# Editing a nanobody against a Bacillus DUF1797 family protein

Target, a DUF1797 family protein from Bacillus: MSLDHMRTMLTTIQEYPNCEISLTFNDDDQQPVLYVCYKENLFEVIHARTQAVDTFYTIESTIKAIDKELNSNLQKNL

Starting nanobody, numbered sequentially along the chain: QVQLVESGGGLVQPGRSLRLSCAASGYHLDLGPMAWYRQAPGKQRELVASIFDGHGYIYADSVKGRFTISRDNGKNTVYLQMNSLKPEDTAVYYCNVDLKDYWGQGTQVTVSS

A model of the two together, with the target as the first chain:
Amino acid sequence: MSLDHMRTMLTTIQEYPNCEISLTFNDDDQQPVLYVCYKENLFEVIHARTQAVDTFYTIESTIKAIDKELNSNLQKNL
Amino acid sequence: QVQLVESGGGLVQPGRSLRLSCAASGYHLDLGPMAWYRQAPGKQRELVASIFDGHGYIYADSVKGRFTISRDNGKNTVYLQMNSLKPEDTAVYYCNVDLKDYWGQGTQVTVSS
């Protein structure tokens, strides 16, 4: 996943507040790992397996959270 | 020089399926994200689905679980599989390249009994 693509996706969902659209990241088996949406001036990162929700104010902090989770899950599935 | 040609629209009954296609020329689909938008009469154009790579997808809440975006880089084509169609899905559907101001002519989808 390119950092530029990730920034574009987060900028896009930021334009649709109240989680009107959501970003889904899948693993190599096409199983959801994360959902991301935007509401109340925060990015919500939802972990698909645990249903835990983390919130972040900035695109860069949200990218770090997404990258950390995807690298962990991709390693488990490879 | 980018050209986008949408196809696969039509008139269908609620609960049926359609598959939309977007053929691109002057642009290689593996270079950037592709999206489907729709515009109903009297409404603003809205994002329906976007595909960035094999792991990153965007879906509107109203179509999640019913629509699937995909692409075939070998055919330079993006698809929108539309299942369980509802009357509120009635719109002209447009494909879009790299979330920029490149649009096709659109294909009409009408869901009516």

All structures and binding effects described here were computed, and none were measured.

## 1. L31I + Y57R

With L31I + Y57R in place, the target was predicted to be engaged less well than by the parent, the starting nanobody. No reliable pose emerged. In CDR1, L31 had only grazed target H5, whereas Y57 in CDR2 had paired backbones with target T24, packed against N26 and hydrogen-bonded to Q30. Losing that ring seemed the likelier cause, although neither edit was isolated.

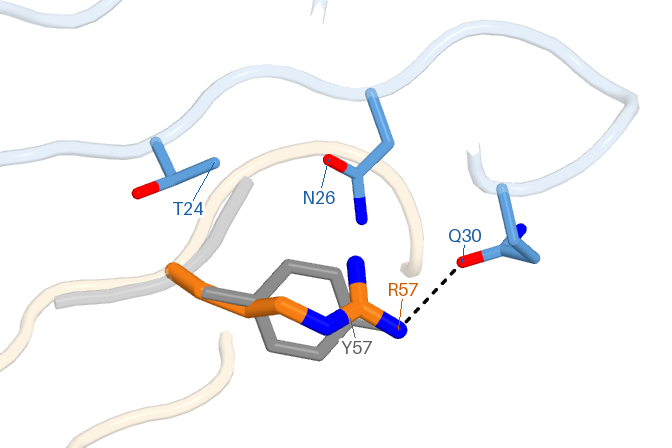
Y57R beside target T24, N26 and Q30, with the old side chain gray, the new one orange and target residues blue. Here and below, any dashes link polar atoms that lie close in one sampled model; the text goes by what most predictions agree on, which may be fewer bonds.

## 2. F52I + H55Y

The CDR2 edits F52I + H55Y lowered predicted affinity and left the binding mode uncertain. F52 had lain against target helix residues H5, T8 and M9. H55 had paired backbones with target N26, packed against D27 and hydrogen-bonded to D28. Isoleucine may have covered the helix less well, or tyrosine may have fitted the acidic loop poorly.

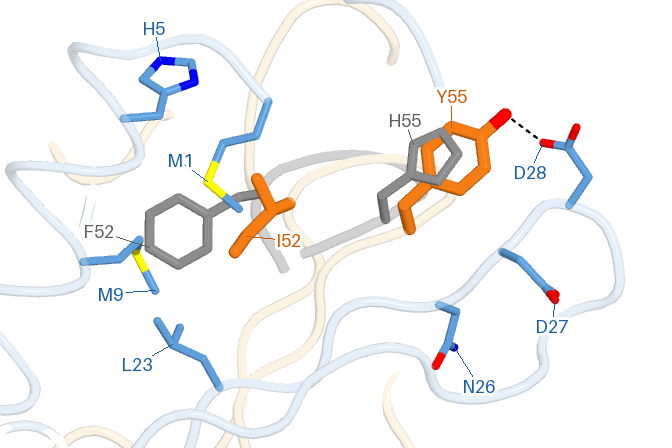
H55Y and F52I with target M1, H5, M9, L23 and N26 to D28.

## 3. D53V + Y57R + L99Q

After D53V + Y57R + L99Q, the binder showed a large loss in predicted affinity, and it could not be placed reliably. D53 in CDR2 had rested against target M1, while L99 in CDR3 had merely brushed T8 and T12. The recurrence of Y57R cast suspicion on it without establishing its share of the loss.

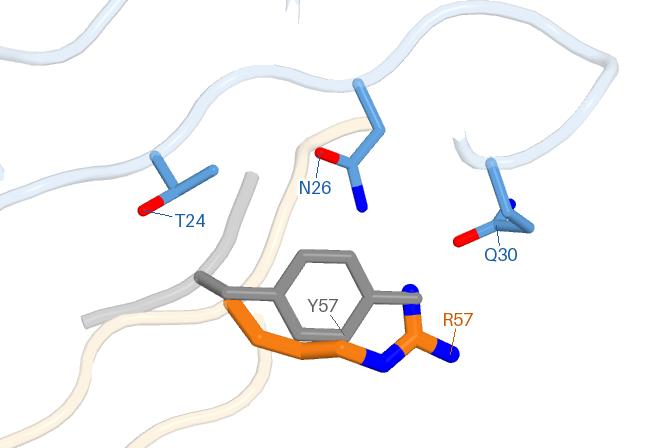
Y57R with target T24, N26 and Q30, the variant being overlaid on the parent's pose.

## 4. G54R

The G54R edit greatly helped predicted binding, and the variant became the parent. This CDR2 glycine had offered only a backbone hydrogen bond to target Q30. Arginine kept that bond, packed against target D28 and formed a salt bridge with it, so a side chain reaching the acidic loop plausibly explained the gain. Binder D53 also acquired a hydrogen bond to target H5, while binder I58 lost contact with I13.

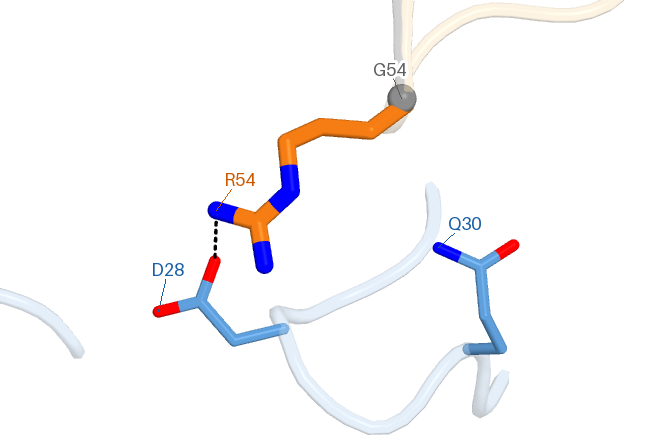
G54R with target D28 and Q30.

## 5. Y57Q

Carrying Y57Q, the binder formed a far weaker predicted interaction than the parent did. Glutamine preserved the backbone pairing with target T24, but replaced the packing on N26 with a hydrogen bond and lost the bond to Q30. Binder D53 also lost its bond to target H5. The rigid ring and longer reach of tyrosine apparently suited this strand better than a flexible amide.

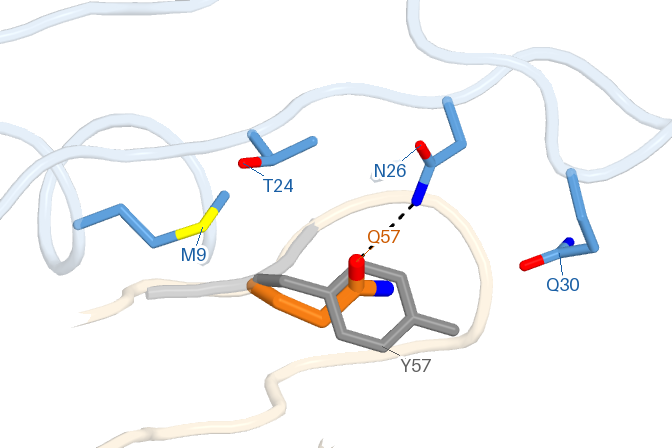
Y57Q with target M9, T24, N26 and Q30.

## 6. D53S + G56A

With D53S + G56A in place, the target was predicted to be engaged better, and both edits were carried forward. Serine gave up the hydrogen bond to target H5 and only skimmed M1. At CDR2 position 56, where glycine had made glancing contacts, alanine packed against target M1, M9 and F25. Its methyl group probably filled a small hydrophobic gap, although removing the aspartate's charge may also have contributed.

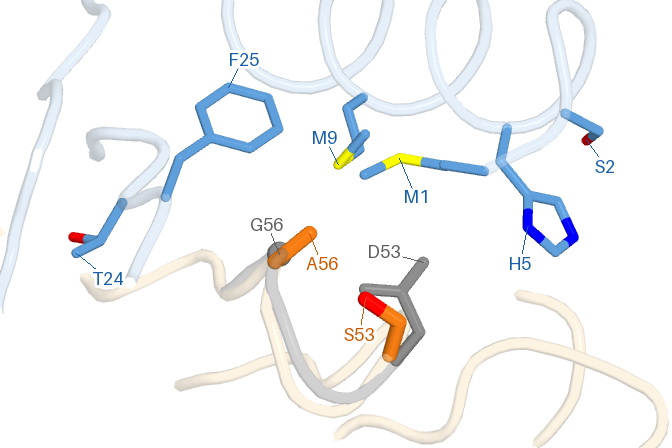
G56A and D53S with target M1, S2, H5, M9, T24 and F25.

## 7. F52Y + R54Y + D98E

The edits F52Y + R54Y + D98E raised predicted affinity, and this variant became the parent. Y52 retained the packing on target H5, T8 and M9. In the outgoing parent, R54 had hydrogen-bonded to the backbone of target D28 and, through its own backbone, to Q30. Y54 kept both bonds and added packing against both residues, suggesting that a positive charge was dispensable.

Neither acid at CDR3 position 98 contacted the target steadily. Binder P33 gained packing on target H5, and framework L47 lost its contact with target Y16. No single edit could be credited.

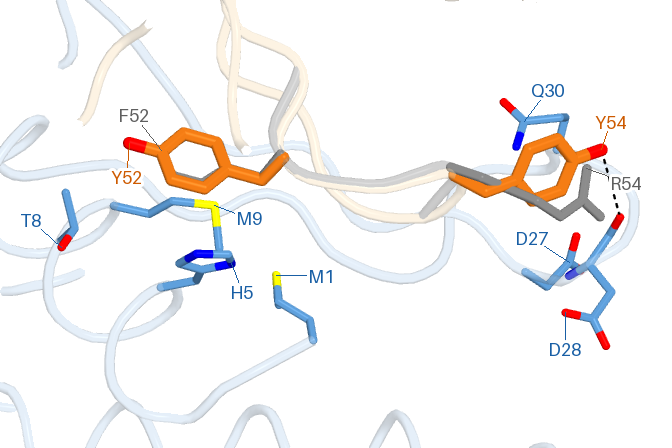
F52Y and R54Y with target M1, H5, T8, M9, D27, D28 and Q30.

## 8. P33Y + Y59T

After P33Y + Y59T, the binder showed a steep fall in predicted affinity. P33 in CDR1 had packed on target H5, but tyrosine only grazed M9 and T12. In CDR2, T59 retained the backbone pairing with target S22. Binder Y52 lost contact with target T8, and Y54 with D28, suggesting that the edits had unsettled CDR2.

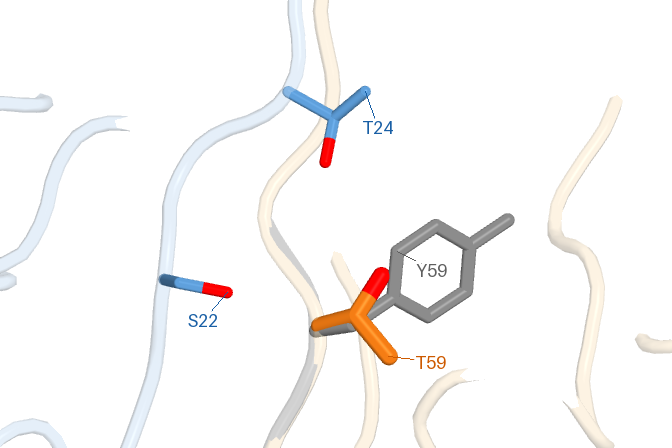
Y59T with target S22 and T24.

## 9. P33D

The P33D edit severely hurt predicted binding. Aspartate kept the packing on target H5 and even added a hydrogen bond to it, but binder Y52 lost its packing on both H5 and T8. The new bond apparently could not compensate for weaker coverage of the helix.

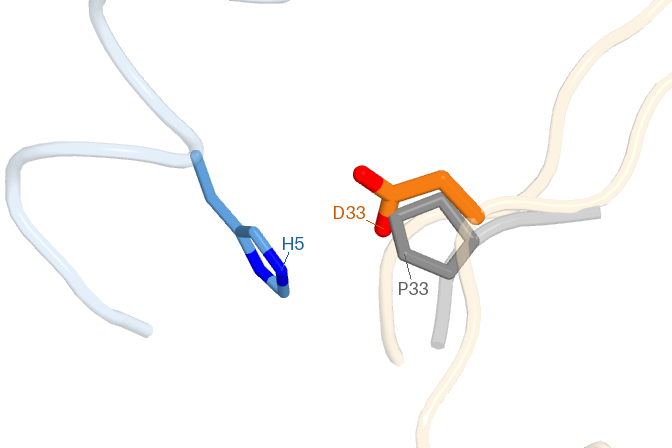
P33D with target H5.

## 10. I58Y

Carrying I58Y, the binder formed a much weaker predicted interaction, with no dependable pose. I58 in CDR2 had nestled between target M9 and T12 on the helix and I21 and L23 on the strand. This largely hydrophobic recess probably lacked room for a long aromatic side chain with a polar tip.

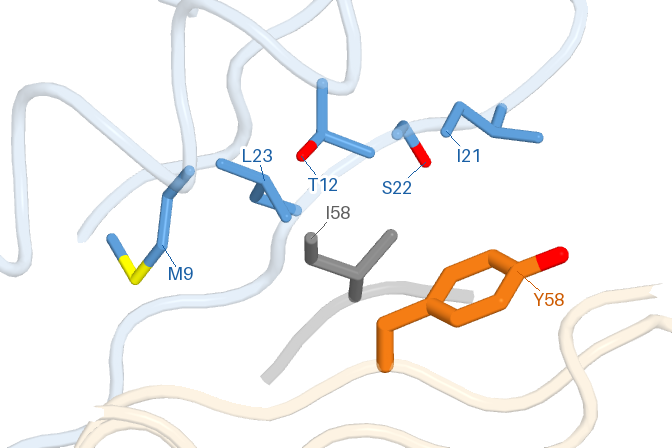
I58Y with target M9, T12, I21, S22 and L23.

## 11. P33H

With P33H in place, the target was predicted to be engaged far less well. Histidine lost proline's packing on target H5 and found no steady alternative. Binder Y52 again lost contact with target T8, as it had with every replacement of P33. The compact, rigid proline may therefore have helped to seat Y52 on the helix.

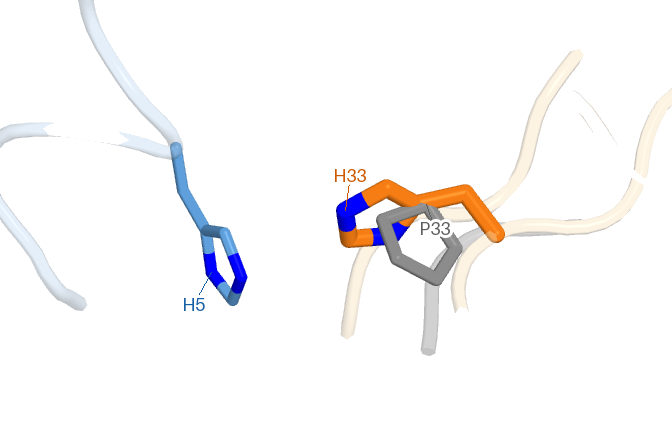
P33H with target H5.

## 12. Y59L

The Y59L edit lowered predicted affinity. Leucine maintained the backbone pairing with target S22, while neighbouring binder Y57 gained contacts with T24 and N26 but lost its hydrogen bond to Q30. These contacts did not clearly explain the decline, although Y59 may have helped to orient its neighbour.

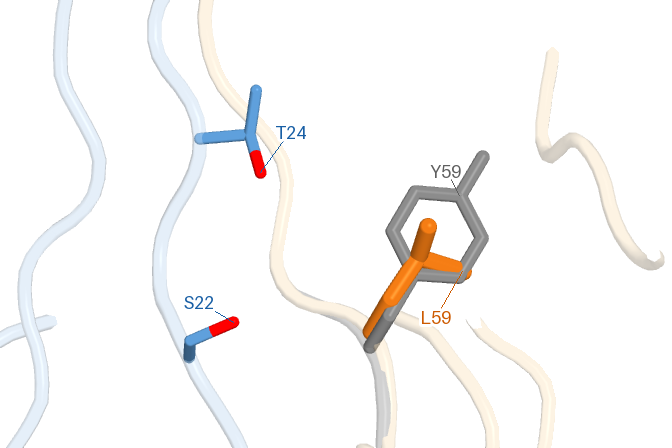
Y59L with target S22 and T24.

## 13. Y57H + I58N + Y59I

After Y57H + I58N + Y59I, the binder showed a large loss in predicted affinity and no trustworthy pose. The edits altered the stretch that had paired with target T24 and S22. Asparagine would have brought a polar amide into the recess beside target M9, I21 and L23, and both flanking tyrosines were gone. Any of these changes could have been costly.

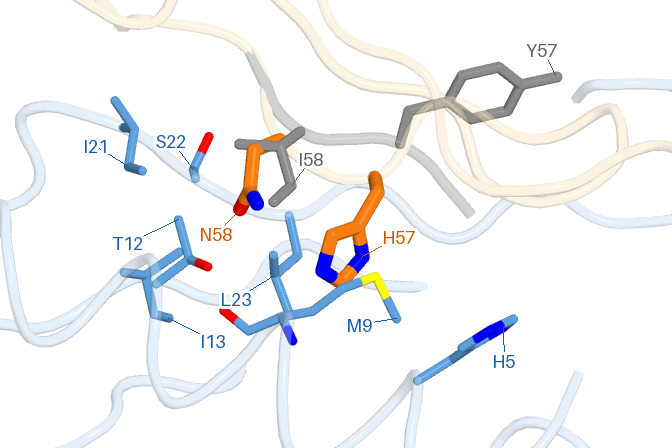
Y57H and I58N with target H5, M9, T12, I13 and I21 to L23, the variant being overlaid on the parent's pose.

## 14. Y52H + H55K + I58W

The edits Y52H + H55K + I58W badly hurt predicted binding and left the pose unresolved. Y52 had covered the target helix, H55 had contacted target N26, D27 and D28, and I58 had occupied the recess. Tryptophan was probably too bulky there, which might have masked any attraction between lysine and the acidic loop.

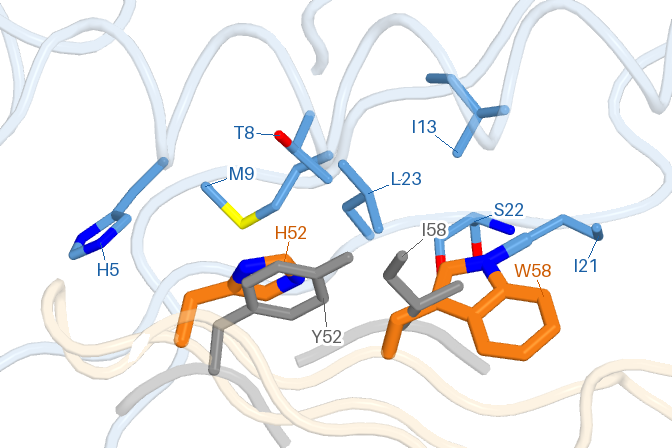
I58W and Y52H with target H5, T8, M9, I13 and I21 to L23.

## 15. Y52D + Y54F

Carrying Y52D + Y54F, the binder formed a far weaker predicted interaction. D52 hydrogen-bonded to target H5 and still packed on H5 and M9, but no longer reached T8. F54, lacking the hydroxyl, lost its contacts with target D28 and Q30 and lay against M1 instead. Binder H55 also let go of target D27 and D28. Both the helix and the acidic loop thus seemed less securely held.

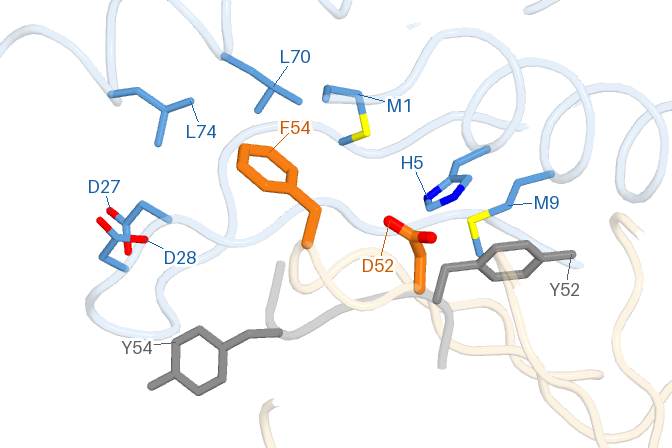
Y52D and Y54F with target M1, H5, M9, D27, D28, L70 and L74.

## 16. A56V + Y57P + Y59S

With A56V + Y57P + Y59S in place, the target was predicted to be engaged far less well, and no credible pose was found. Proline lacks an amide hydrogen and would be expected to disturb the backbone pairing with target T24. Valine may also have overfilled the gap beside target M1, M9 and F25, while serine removed the ring from the residue paired with S22.

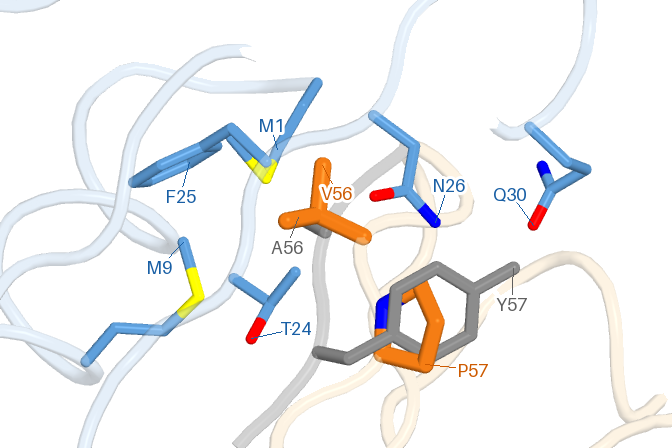
A56V and Y57P with target M1, M9, T24 to N26 and Q30, the variant being overlaid on the parent's pose.

## The resulting design and the target's preferences

Variant 7 was the best overall. It differed from the start by F52Y + D53S + G54Y + G56A + D98E and had far stronger predicted binding, with a confidently modelled interface.

Final sequence: QVQLVESGGGLVQPGRSLRLSCAASGYHLDLGPMAWYRQAPGKQRELVASIYSYHAYIYADSVKGRFTISRDNGKNTVYLQMNSLKPEDTAVYYCNVELKDYWGQGTQVTVSS

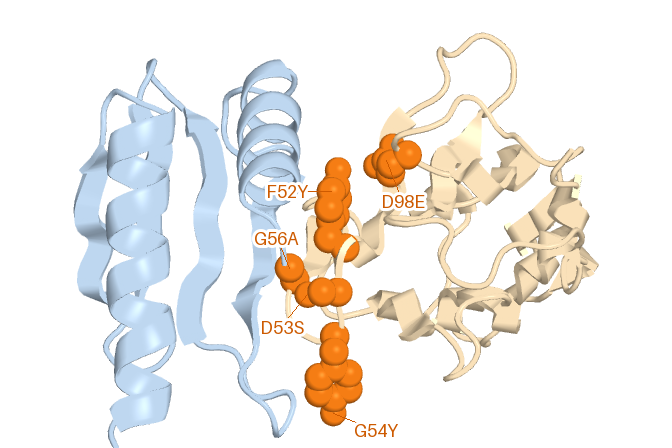
The whole final complex, with the target pale blue, the binder pale orange and side chains that differ from the start as orange spheres.

The predictions favored a binder that paired with the target's exposed strand edge, mainly through CDR2. Binder H55, Y57, Y59 and framework D61 made backbone bonds to target N26, T24, S22 and E20, respectively, and framework K64 added a hydrogen bond to S22. Side chains still mattered along this strand, with tyrosine preferred at both 57 and 59.

Against the target's helix, the predictions favored an aromatic ring at binder position 52 with proline at 33, a small methyl group at 56 and a compact hydrophobic isoleucine at 58. Near the target's acidic loop, the favored designs retained H55 and placed a long hydrogen-bond donor, arginine or tyrosine, at 54. The separate contributions of binder S53 and E98 remained unknown.

The changes to avoid, by these predictions, were replacing binder P33, placing bulky or polar residues at 58, removing either strand tyrosine, and giving up packing against the target for an isolated hydrogen bond.